# Fitting a nanobody to a DHH family phosphoesterase

This site on a DHH family phosphoesterase posed a mixed chemical problem. A helix presented charged and nonpolar side chains, an arginine projected from a nearby strand, and a stretch rich in glycine and alanine offered mostly backbone. A nanobody had to accommodate all of them.

Target sequence: MEKPERKKELENIYVVCGEDFIDDKIIGAVSTILSTSLPNPEKPLIAYAEVKEEGLAKISARTIDTVTYKGVNLGEIMQVAAEKCQGNGGGHNVAAGAQVPLDKIEDFLKIVNDLVGKQLKGENSGS

Starting nanobody: EVQLVESGGGLVQPGGSLRLSCAASGYSISDLEMGWYRQAPGKGREFVAAIDVLRRTFYADSVKGRFTISRDNSKNTVYLQMNSLRAEDTAVYYCAAGGPIFFGPSYWGQGTQVTVSS

In silico complex, binder last:
């Protein structure tokens, strides 16, 4: 395997890299639509576009109400993960976004995957 | 290339209402997430509202219950109905389109001024 897969499934999330195929204009709409037709609809979709001119990854995260009912809040996850990667993020439980430096995208995705897993186990329920 | 033109801004008394329109051209908004941001004097640009391609809506806490975003894809237009306006709503309002609408929209309008003053 000579480079990371452009579409991959982690333990708790799906990841789609837009690269040359999905322009940043539509990454949000594409992530919204794809999240309704995933092989496992109960895994959140994290899609990103590379904005090389700005050195940024622009991230769109989508899930469905059923997943948020299990304790997942994508707005919180995007905020926490992006802040750890010198970026900004936020949004709502089913639909959120972030931007991070492009060279931080792999770290960001690992943090997001971990946070989704923690929320599913209820690890945020402590004070 | 998406072009966005806002209209409907103006001067209004506290408690009043305004309806902002955002006419898009160059691309169909049916494929885009759309939103509104605002910038008050001396402050950064802040999120106000968004509407996705499934017509789900999202609002900043400061405007929930007072503002309503909607889209009319057949007219390629997005609206922001602003009711119960307050002095703190005074800002330039920007239409935003595409990208991850919450943090890094791809396109911006030039803005329309909303001033709430007695």
């Amino acid at each position: 395997m000579e480079k990371p897969e452009r579409k991959k499934e982690l333990e708790n999330i799906y990841v789609v890299c837009g690269e040359d195929f999905i322009d940043d204009k539509i990454i949000g709409a594409v992530s919204t639509i794809l999240s309704t037709s995933l092989p496992n609809p109960e895994k959140p979709l994290i899609a990103y576009a590379e904005v090389k001119e700005e050195g940024l990854a622009k991230i769109s995260a989508r899930t469905i109400d059923t997943v948020t009912y299990k304790g997942v809040n994508l707005g919180e996850i995007m905020q926490v993960a992006a802040e750890k990667c010198q970026g900004n993020g936020g949004g709502h439980n089913v639909a959120a976004g972030a931007q991070v430096p492009l060279d931080k995208i792999e770290d960001f995705l690992k943090i997001v995957n971990d946070l989704v897993g923690k929320q599913l186990k209820g690890e945020n329920s402590g004070s | 290339e998406v072009q966005l033109v806002e209209s409907g801004g103006g001067l209004v008394q506290p408690g009043g209402s305004l309806r902002l329109s955002c006419a898009a051209s160059g691309y169909s908004i049916s494929d885009l997430e759309m939103g509104w941001y605002r910038q008050a004097p001396g402050k950064g640009r802040e999120f106000v509202a968004a509407i996705d391609v499934l017509r789900r809506t999202f609002y900043a806490d400061s405007v929930k219950g007072r503002f309503t975003i909607s889209r009319d894809n057949s007219k390629n237009t997005v609206y922001l109905q602003m009711n119960s306006l307050r002095a703190e709503d005074t800002a330039v309002y920007y239409c935003a389109a595409g990208g991850p609408i919450f943090f890094g929209p791809s396109y911006w309008g030039q803005g329309t001024q909303v001033t709430v003053s007695s």

All structures and effects described here were computed, not measured by experiment. Numbering runs sequentially along each chain rather than by an antibody scheme. Each mutant was made from the working design, the best nanobody up to that point, and compared with it.

## 1. Phenylalanine 58 to aspartate

In CDR2, Phe58 lay against target His92, Val94 and Ala95. With aspartate there, the nanobody was predicted to hold on about as tightly as before, and the working design stayed. Asp58 reached only target His92, so the ring's other contacts seemed dispensable.

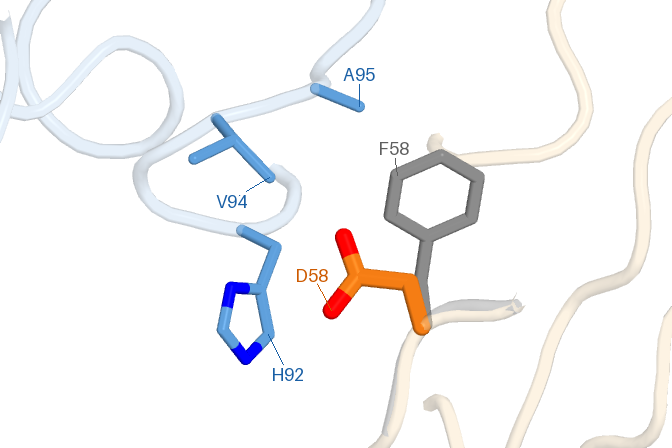
Phenylalanine 58 to aspartate near target His92, Val94 and Ala95, with the old side chain gray, the new one orange and target residues blue. These views use one predicted model apiece and draw its polar contacts as dashes; only those that persist from model to model count as bonds in the text.

## 2. Phenylalanine 103 to histidine, serine 106 to aspartate

In CDR3, Phe103 covered target Asn88, Gly89, Gly97 and Ala98, while Ser106 hydrogen-bonded to target Asp24 and the Lys25 backbone. Computed affinity held steady, and neither mutation was kept. His103 hydrogen-bonded to target Asn88 and the Gly89 backbone. Asp106 formed a salt bridge with target Lys58 but sat near the like-charged Asp24, effects that may have cancelled.

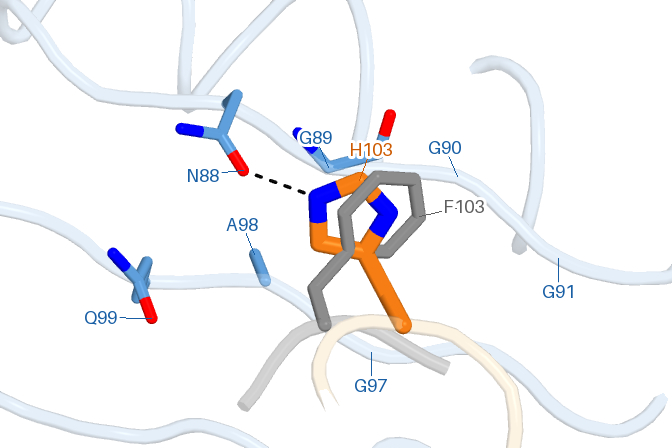
Phenylalanine 103 to histidine beside target Asn88, Gly89 and Gly97.

## 3. Glutamate 33 to tryptophan

Glu33 of CDR1 touched target Gly28, hydrogen-bonded to Thr32 and formed a salt bridge with Arg62. Bearing tryptophan, the nanobody was predicted to bind far less strongly and was discarded. No reliable pose emerged. A bulky, neutral indole could not replace the salt bridge and probably crowded the helix.

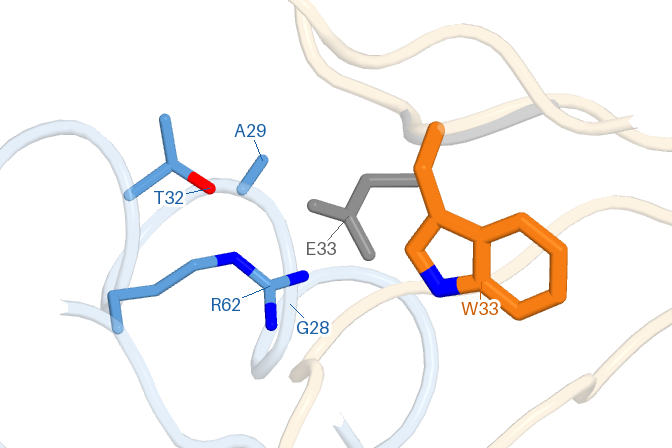
Glutamate 33 to tryptophan, overlaid on the earlier pose, near target Gly28, Thr32 and Arg62.

## 4. Glycine 98 to proline

Gly98 of CDR3 only grazed target Asp24 and Lys25. Computationally, the proline mutant compared very unfavorably with the working design and was dropped. Its placement was uncertain. Glycine may have allowed a close approach or a backbone conformation that proline could not.

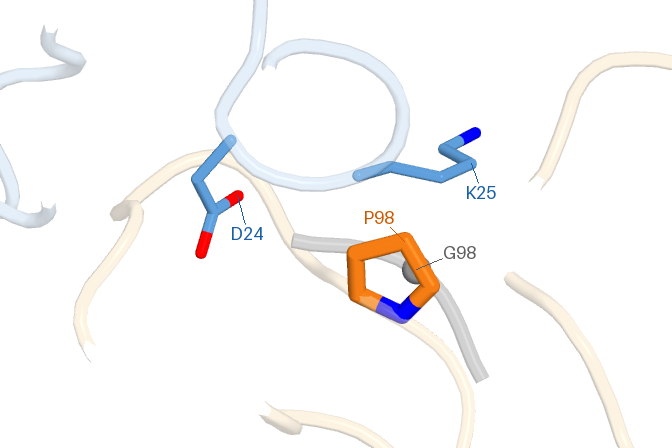
Glycine 98 to proline, overlaid on the earlier pose, beside target Asp24 and Lys25.

## 5. Proline 100 to lysine, phenylalanine 103 to tyrosine

Pro100 of CDR3 rested on target Ile27, Lys58 and Ile59, and Phe103 on the glycine-rich strands. The modelled mutant held on more loosely and was set aside. Lys100 lay against target Gly97 and Ala98, while Tyr103 hydrogen-bonded to Asn88. The nanobody's Phe58 and Phe102 lost target Ala95 and Ala96, respectively, though Phe102 gained Arg62. A long cation near target Lys58 may have been unwelcome, but neither mutation was tested alone.

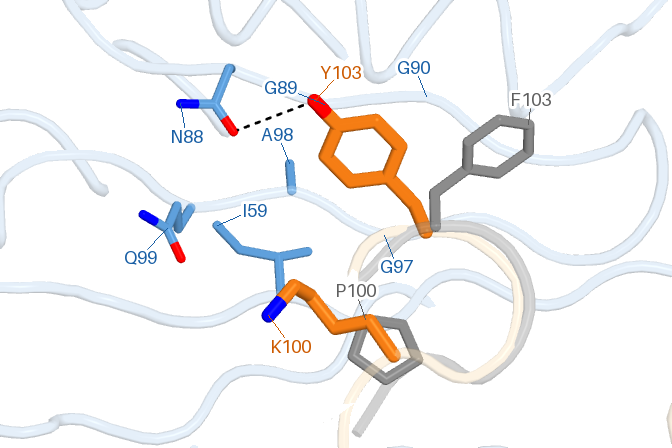
Proline 100 to lysine and phenylalanine 103 to tyrosine near target Ile59, Asn88 and Gly97.

## 6. Glycine 98 to isoleucine, phenylalanine 102 to tyrosine

Gly98 skirted the target helix, and Phe102 of CDR3 contacted target Gly91, His92, Ala95 and Ala96. Predicted affinity declined sharply, so the working design stood. The complex could not be modelled with confidence. As with proline, losing the glycine might have sufficed, which left the tyrosine's effect unknown.

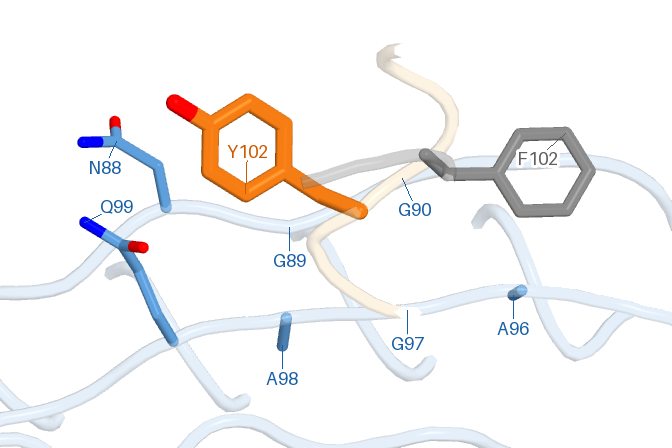
Phenylalanine 102 to tyrosine near target Gly90, Ala96 and Gly97.

## 7. Arginine 56 to glycine, serine 106 to asparagine

Arg56 of CDR2 sat close to target Arg62, and Ser106 bonded to target Asp24 and the Lys25 backbone. This mutant was predicted to bind more strongly and became the working design. Gly56 made no persistent contact, while Asn106 kept the hydrogen bond to target Asp24 and leaned on Lys25. The nanobody's Asp52 gained a salt bridge with target Arg62. Relief of repulsion between the arginines was a plausible cause, although the asparagine may have contributed.

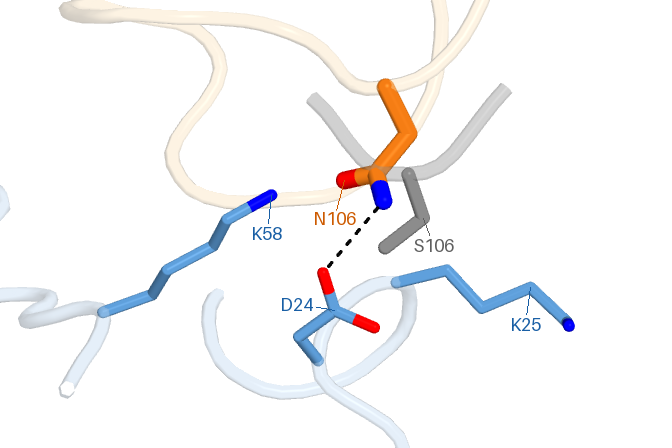
Serine 106 to asparagine among target Asp24, Lys25 and Lys58.

## 8. Glycine 98 to asparagine, phenylalanine 102 to isoleucine

Gly98 now brushed target Lys25, and Phe102 lay on target His92, Ala95 and Ala96. In the calculation, the mutant bound much less favorably and was rejected. It had no dependable pose. Even a modest polar side chain may have been too much at 98, though losing the aromatic ring could also have mattered.

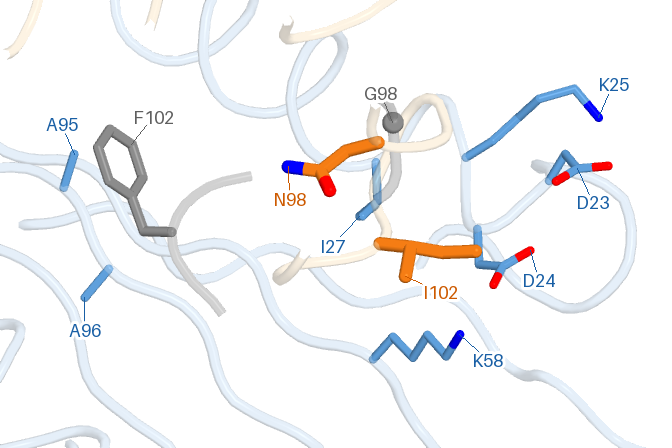
Glycine 98 to asparagine and phenylalanine 102 to isoleucine, overlaid on the earlier pose, near target Lys25, Ala95 and Ala96.

## 9. Aspartate 52 to tyrosine

Asp52 of CDR2 touched target Thr32 and paired with Arg62. After this mutation the predicted grip was far looser, and it was not retained. No convincing pose was found. Much as at position 33, exchanging an acid for a large ring probably cost both charge pairing and fit.

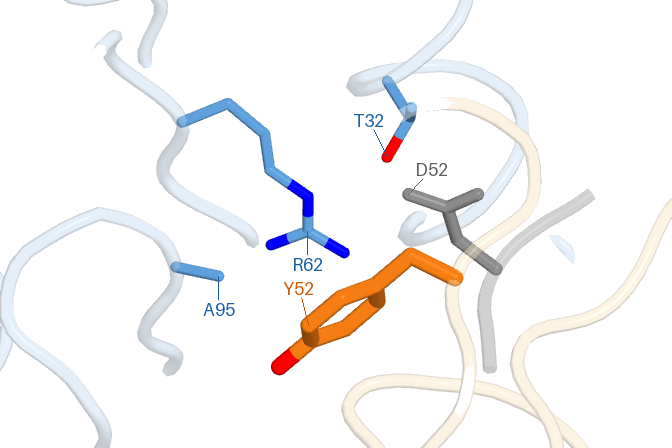
Aspartate 52 to tyrosine near target Thr32, Arg62 and Ala95.

## 10. Aspartate 31 to histidine, isoleucine 101 to leucine

Asp31 of CDR1 grazed target Ile26 and Ala29, while Ile101 of CDR3 had no lasting contact. Computed affinity improved, and both mutations were carried forward. His31 remained peripheral, and Leu101 lightly touched target Arg62, Ala95, Ala96 and Gly97. The nanobody's Glu33 gained target Ala29 and Phe102 regained Gly91, while Tyr27 lost Ile26. Subtle reseating may have helped, but these contacts did not single out either mutation.

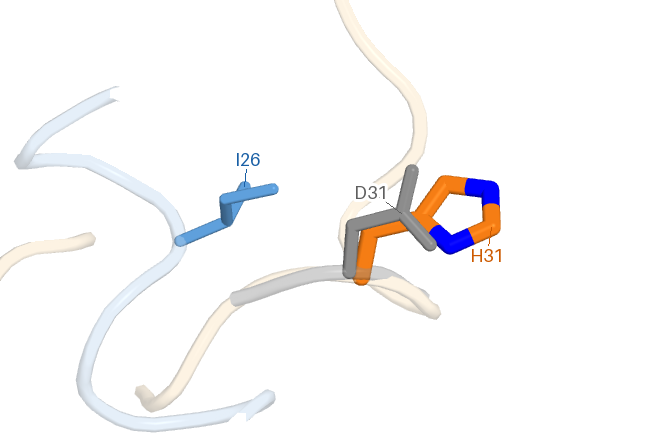
Aspartate 31 to histidine beside target Ile26.

## 11. Phenylalanine 103 to histidine

Phe103 still covered target Asn88, Gly89, Gly97 and Ala98. With histidine as the only change, predicted binding strength was about the same, so phenylalanine stayed. His103 preserved that packing and hydrogen-bonded to the side chain and backbone of target Asn88. The new bonds perhaps only repaid the cost of taking a polar ring out of water.

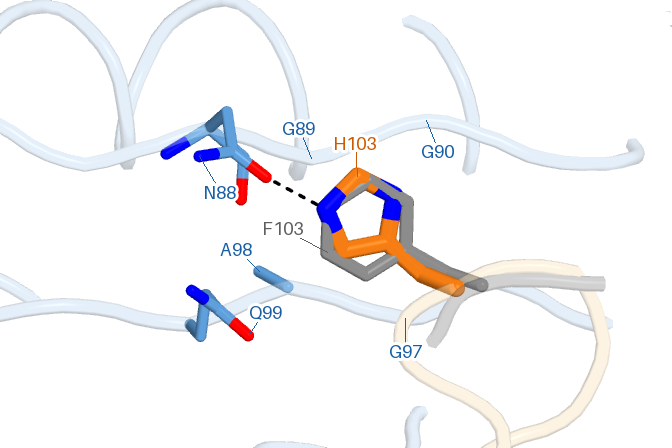
Phenylalanine 103 to histidine against target Asn88, Gly89, Gly97 and Ala98.

## 12. Proline 100 to alanine

Pro100 now contacted target Ile27, Ile59 and Ser60. Computationally, the alanine mutant bound more favorably and became the working design. Ala100 touched only target Ser60, but the nanobody's Gly99 gained a backbone hydrogen bond with target Gly28. Its Leu101 settled onto target Ala95 as Phe58 left it, and Tyr27 recovered target Ile26. A small residue without proline's constraint probably let CDR3 seat better.

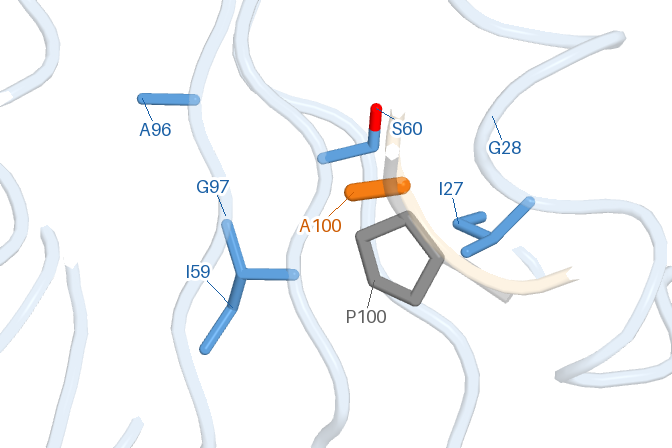
Proline 100 to alanine near target Ile27, Gly28, Ile59 and Ser60.

## 13. Leucine 54 to isoleucine, glycine 99 to glutamate

Leu54 of CDR2 rested on target Thr32, and Gly99 formed backbone hydrogen bonds with target Lys25 and Gly28. The mutant was predicted to hold on far more loosely and was abandoned. Its pose was unreliable. A glutamate where the backbones met seemed the likelier cause, though the isoleucine could not be excluded.

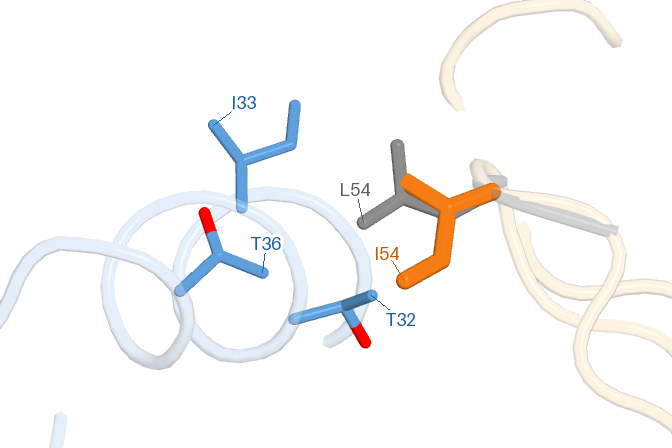
Leucine 54 to isoleucine, overlaid on the earlier pose, near target Thr32, Ile33 and Thr36.

## 14. Tyrosine 27 to histidine, leucine 101 to proline

Tyr27 of CDR1 lay against target Lys25 and Ile26, and Leu101 against target Ala95. Modelled affinity fell steeply, and neither mutation was kept. His27 made no stable contact, and Pro101 scarcely reached target Ala95, although the nanobody's Phe58 regained it. Lost packing at either position, or a distorted CDR3, could have been responsible.

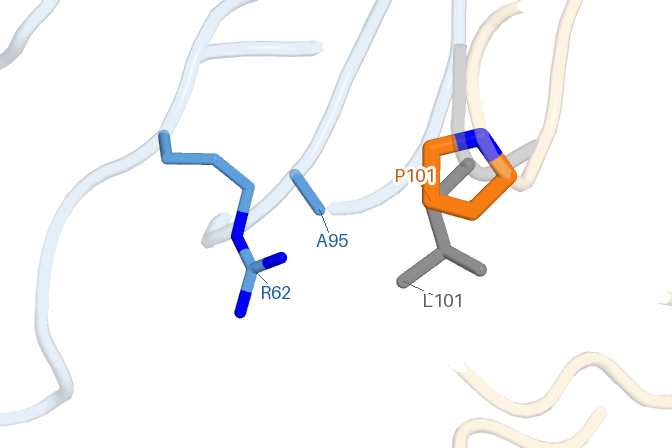
Leucine 101 to proline near target Arg62 and Ala95.

## 15. Leucine 101 to tryptophan

Leu101 sat against target Ala95. Bearing tryptophan instead, the nanobody was predicted to bind much less strongly, so leucine remained. Trp101 found no consistent contact. The indole may have been too large to fit, since that lost contact alone hardly explained so large a drop.

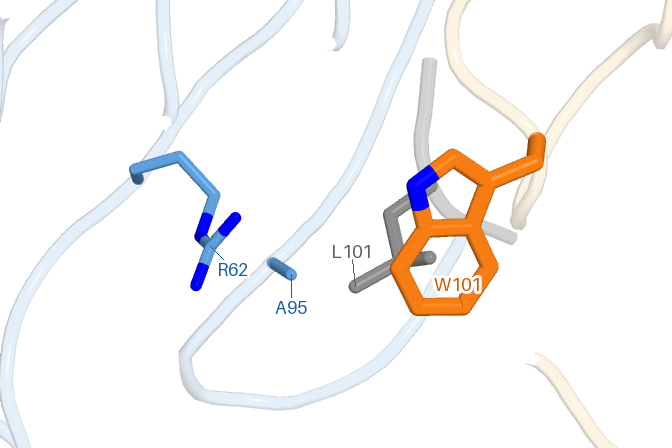
Leucine 101 to tryptophan near target Arg62 and Ala95.

## 16. Glycine 98 to isoleucine, phenylalanine 102 to leucine

Gly98 lightly touched target Lys25, while Phe102 covered target Gly91, His92 and Ala95. The computed binding was far less favorable, and the working design was unchanged. Like every mutant lacking Gly98, this one had no trustworthy pose. That pointed to the glycine, although Phe102 was never changed alone.

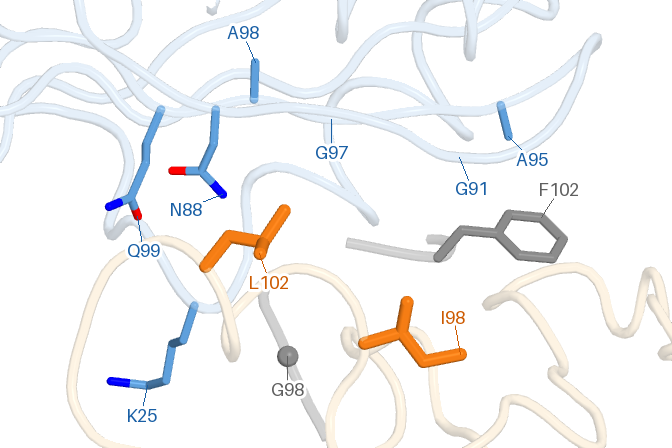
Glycine 98 to isoleucine and phenylalanine 102 to leucine, overlaid on the earlier pose, near target Lys25, Gly91 and Ala95.

## What the target asked of a binder

The best design was mutant 12, carrying His31, Gly56, Ala100, Leu101 and Asn106. It was predicted to bind far better than the starting nanobody, with a confidently modelled interface.

Final nanobody: EVQLVESGGGLVQPGGSLRLSCAASGYSISHLEMGWYRQAPGKGREFVAAIDVLRGTFYADSVKGRFTISRDNSKNTVYLQMNSLRAEDTAVYYCAAGGALFFGPNYWGQGTQVTVSS

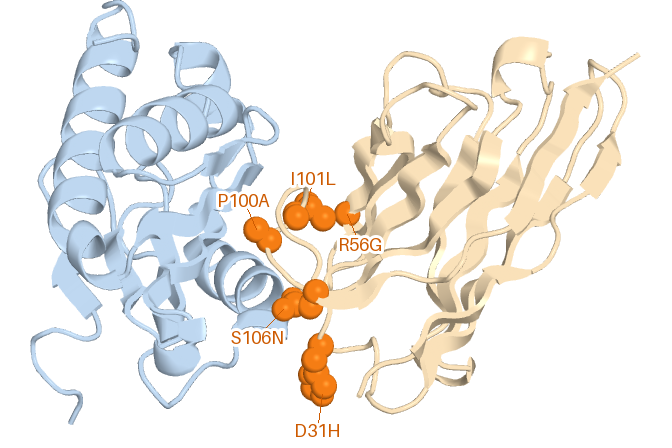
The final complex, with the target pale blue, the nanobody pale orange and side chains that differ from the start as orange spheres.

Around target Arg62, the predictions favored acids at nanobody positions 33 and 52 and, less certainly, no positive charge at 56. Along the target helix they favored a close approach by CDR3, with glycine at 98, probably also at 99, and a small residue at 100. The nanobody's Tyr27, Leu32, Tyr107 and Asn106 gathered around target Lys25, with Asn106 also bonding to Asp24, while its Val53 and Leu54 packed around target Thr32.

Over the glycine-rich strands and loop, the models favored a mid-sized aliphatic side chain at 101 and accepted either phenylalanine or histidine at 103. Phe102 packed there in every working design, though its necessity was unproven, and position 58 tolerated losing its ring. The changes to avoid, by these predictions, were bulky aromatics at 33, 52 or 101 and replacement of Gly98, a residue that mattered far more than its faint contacts suggested.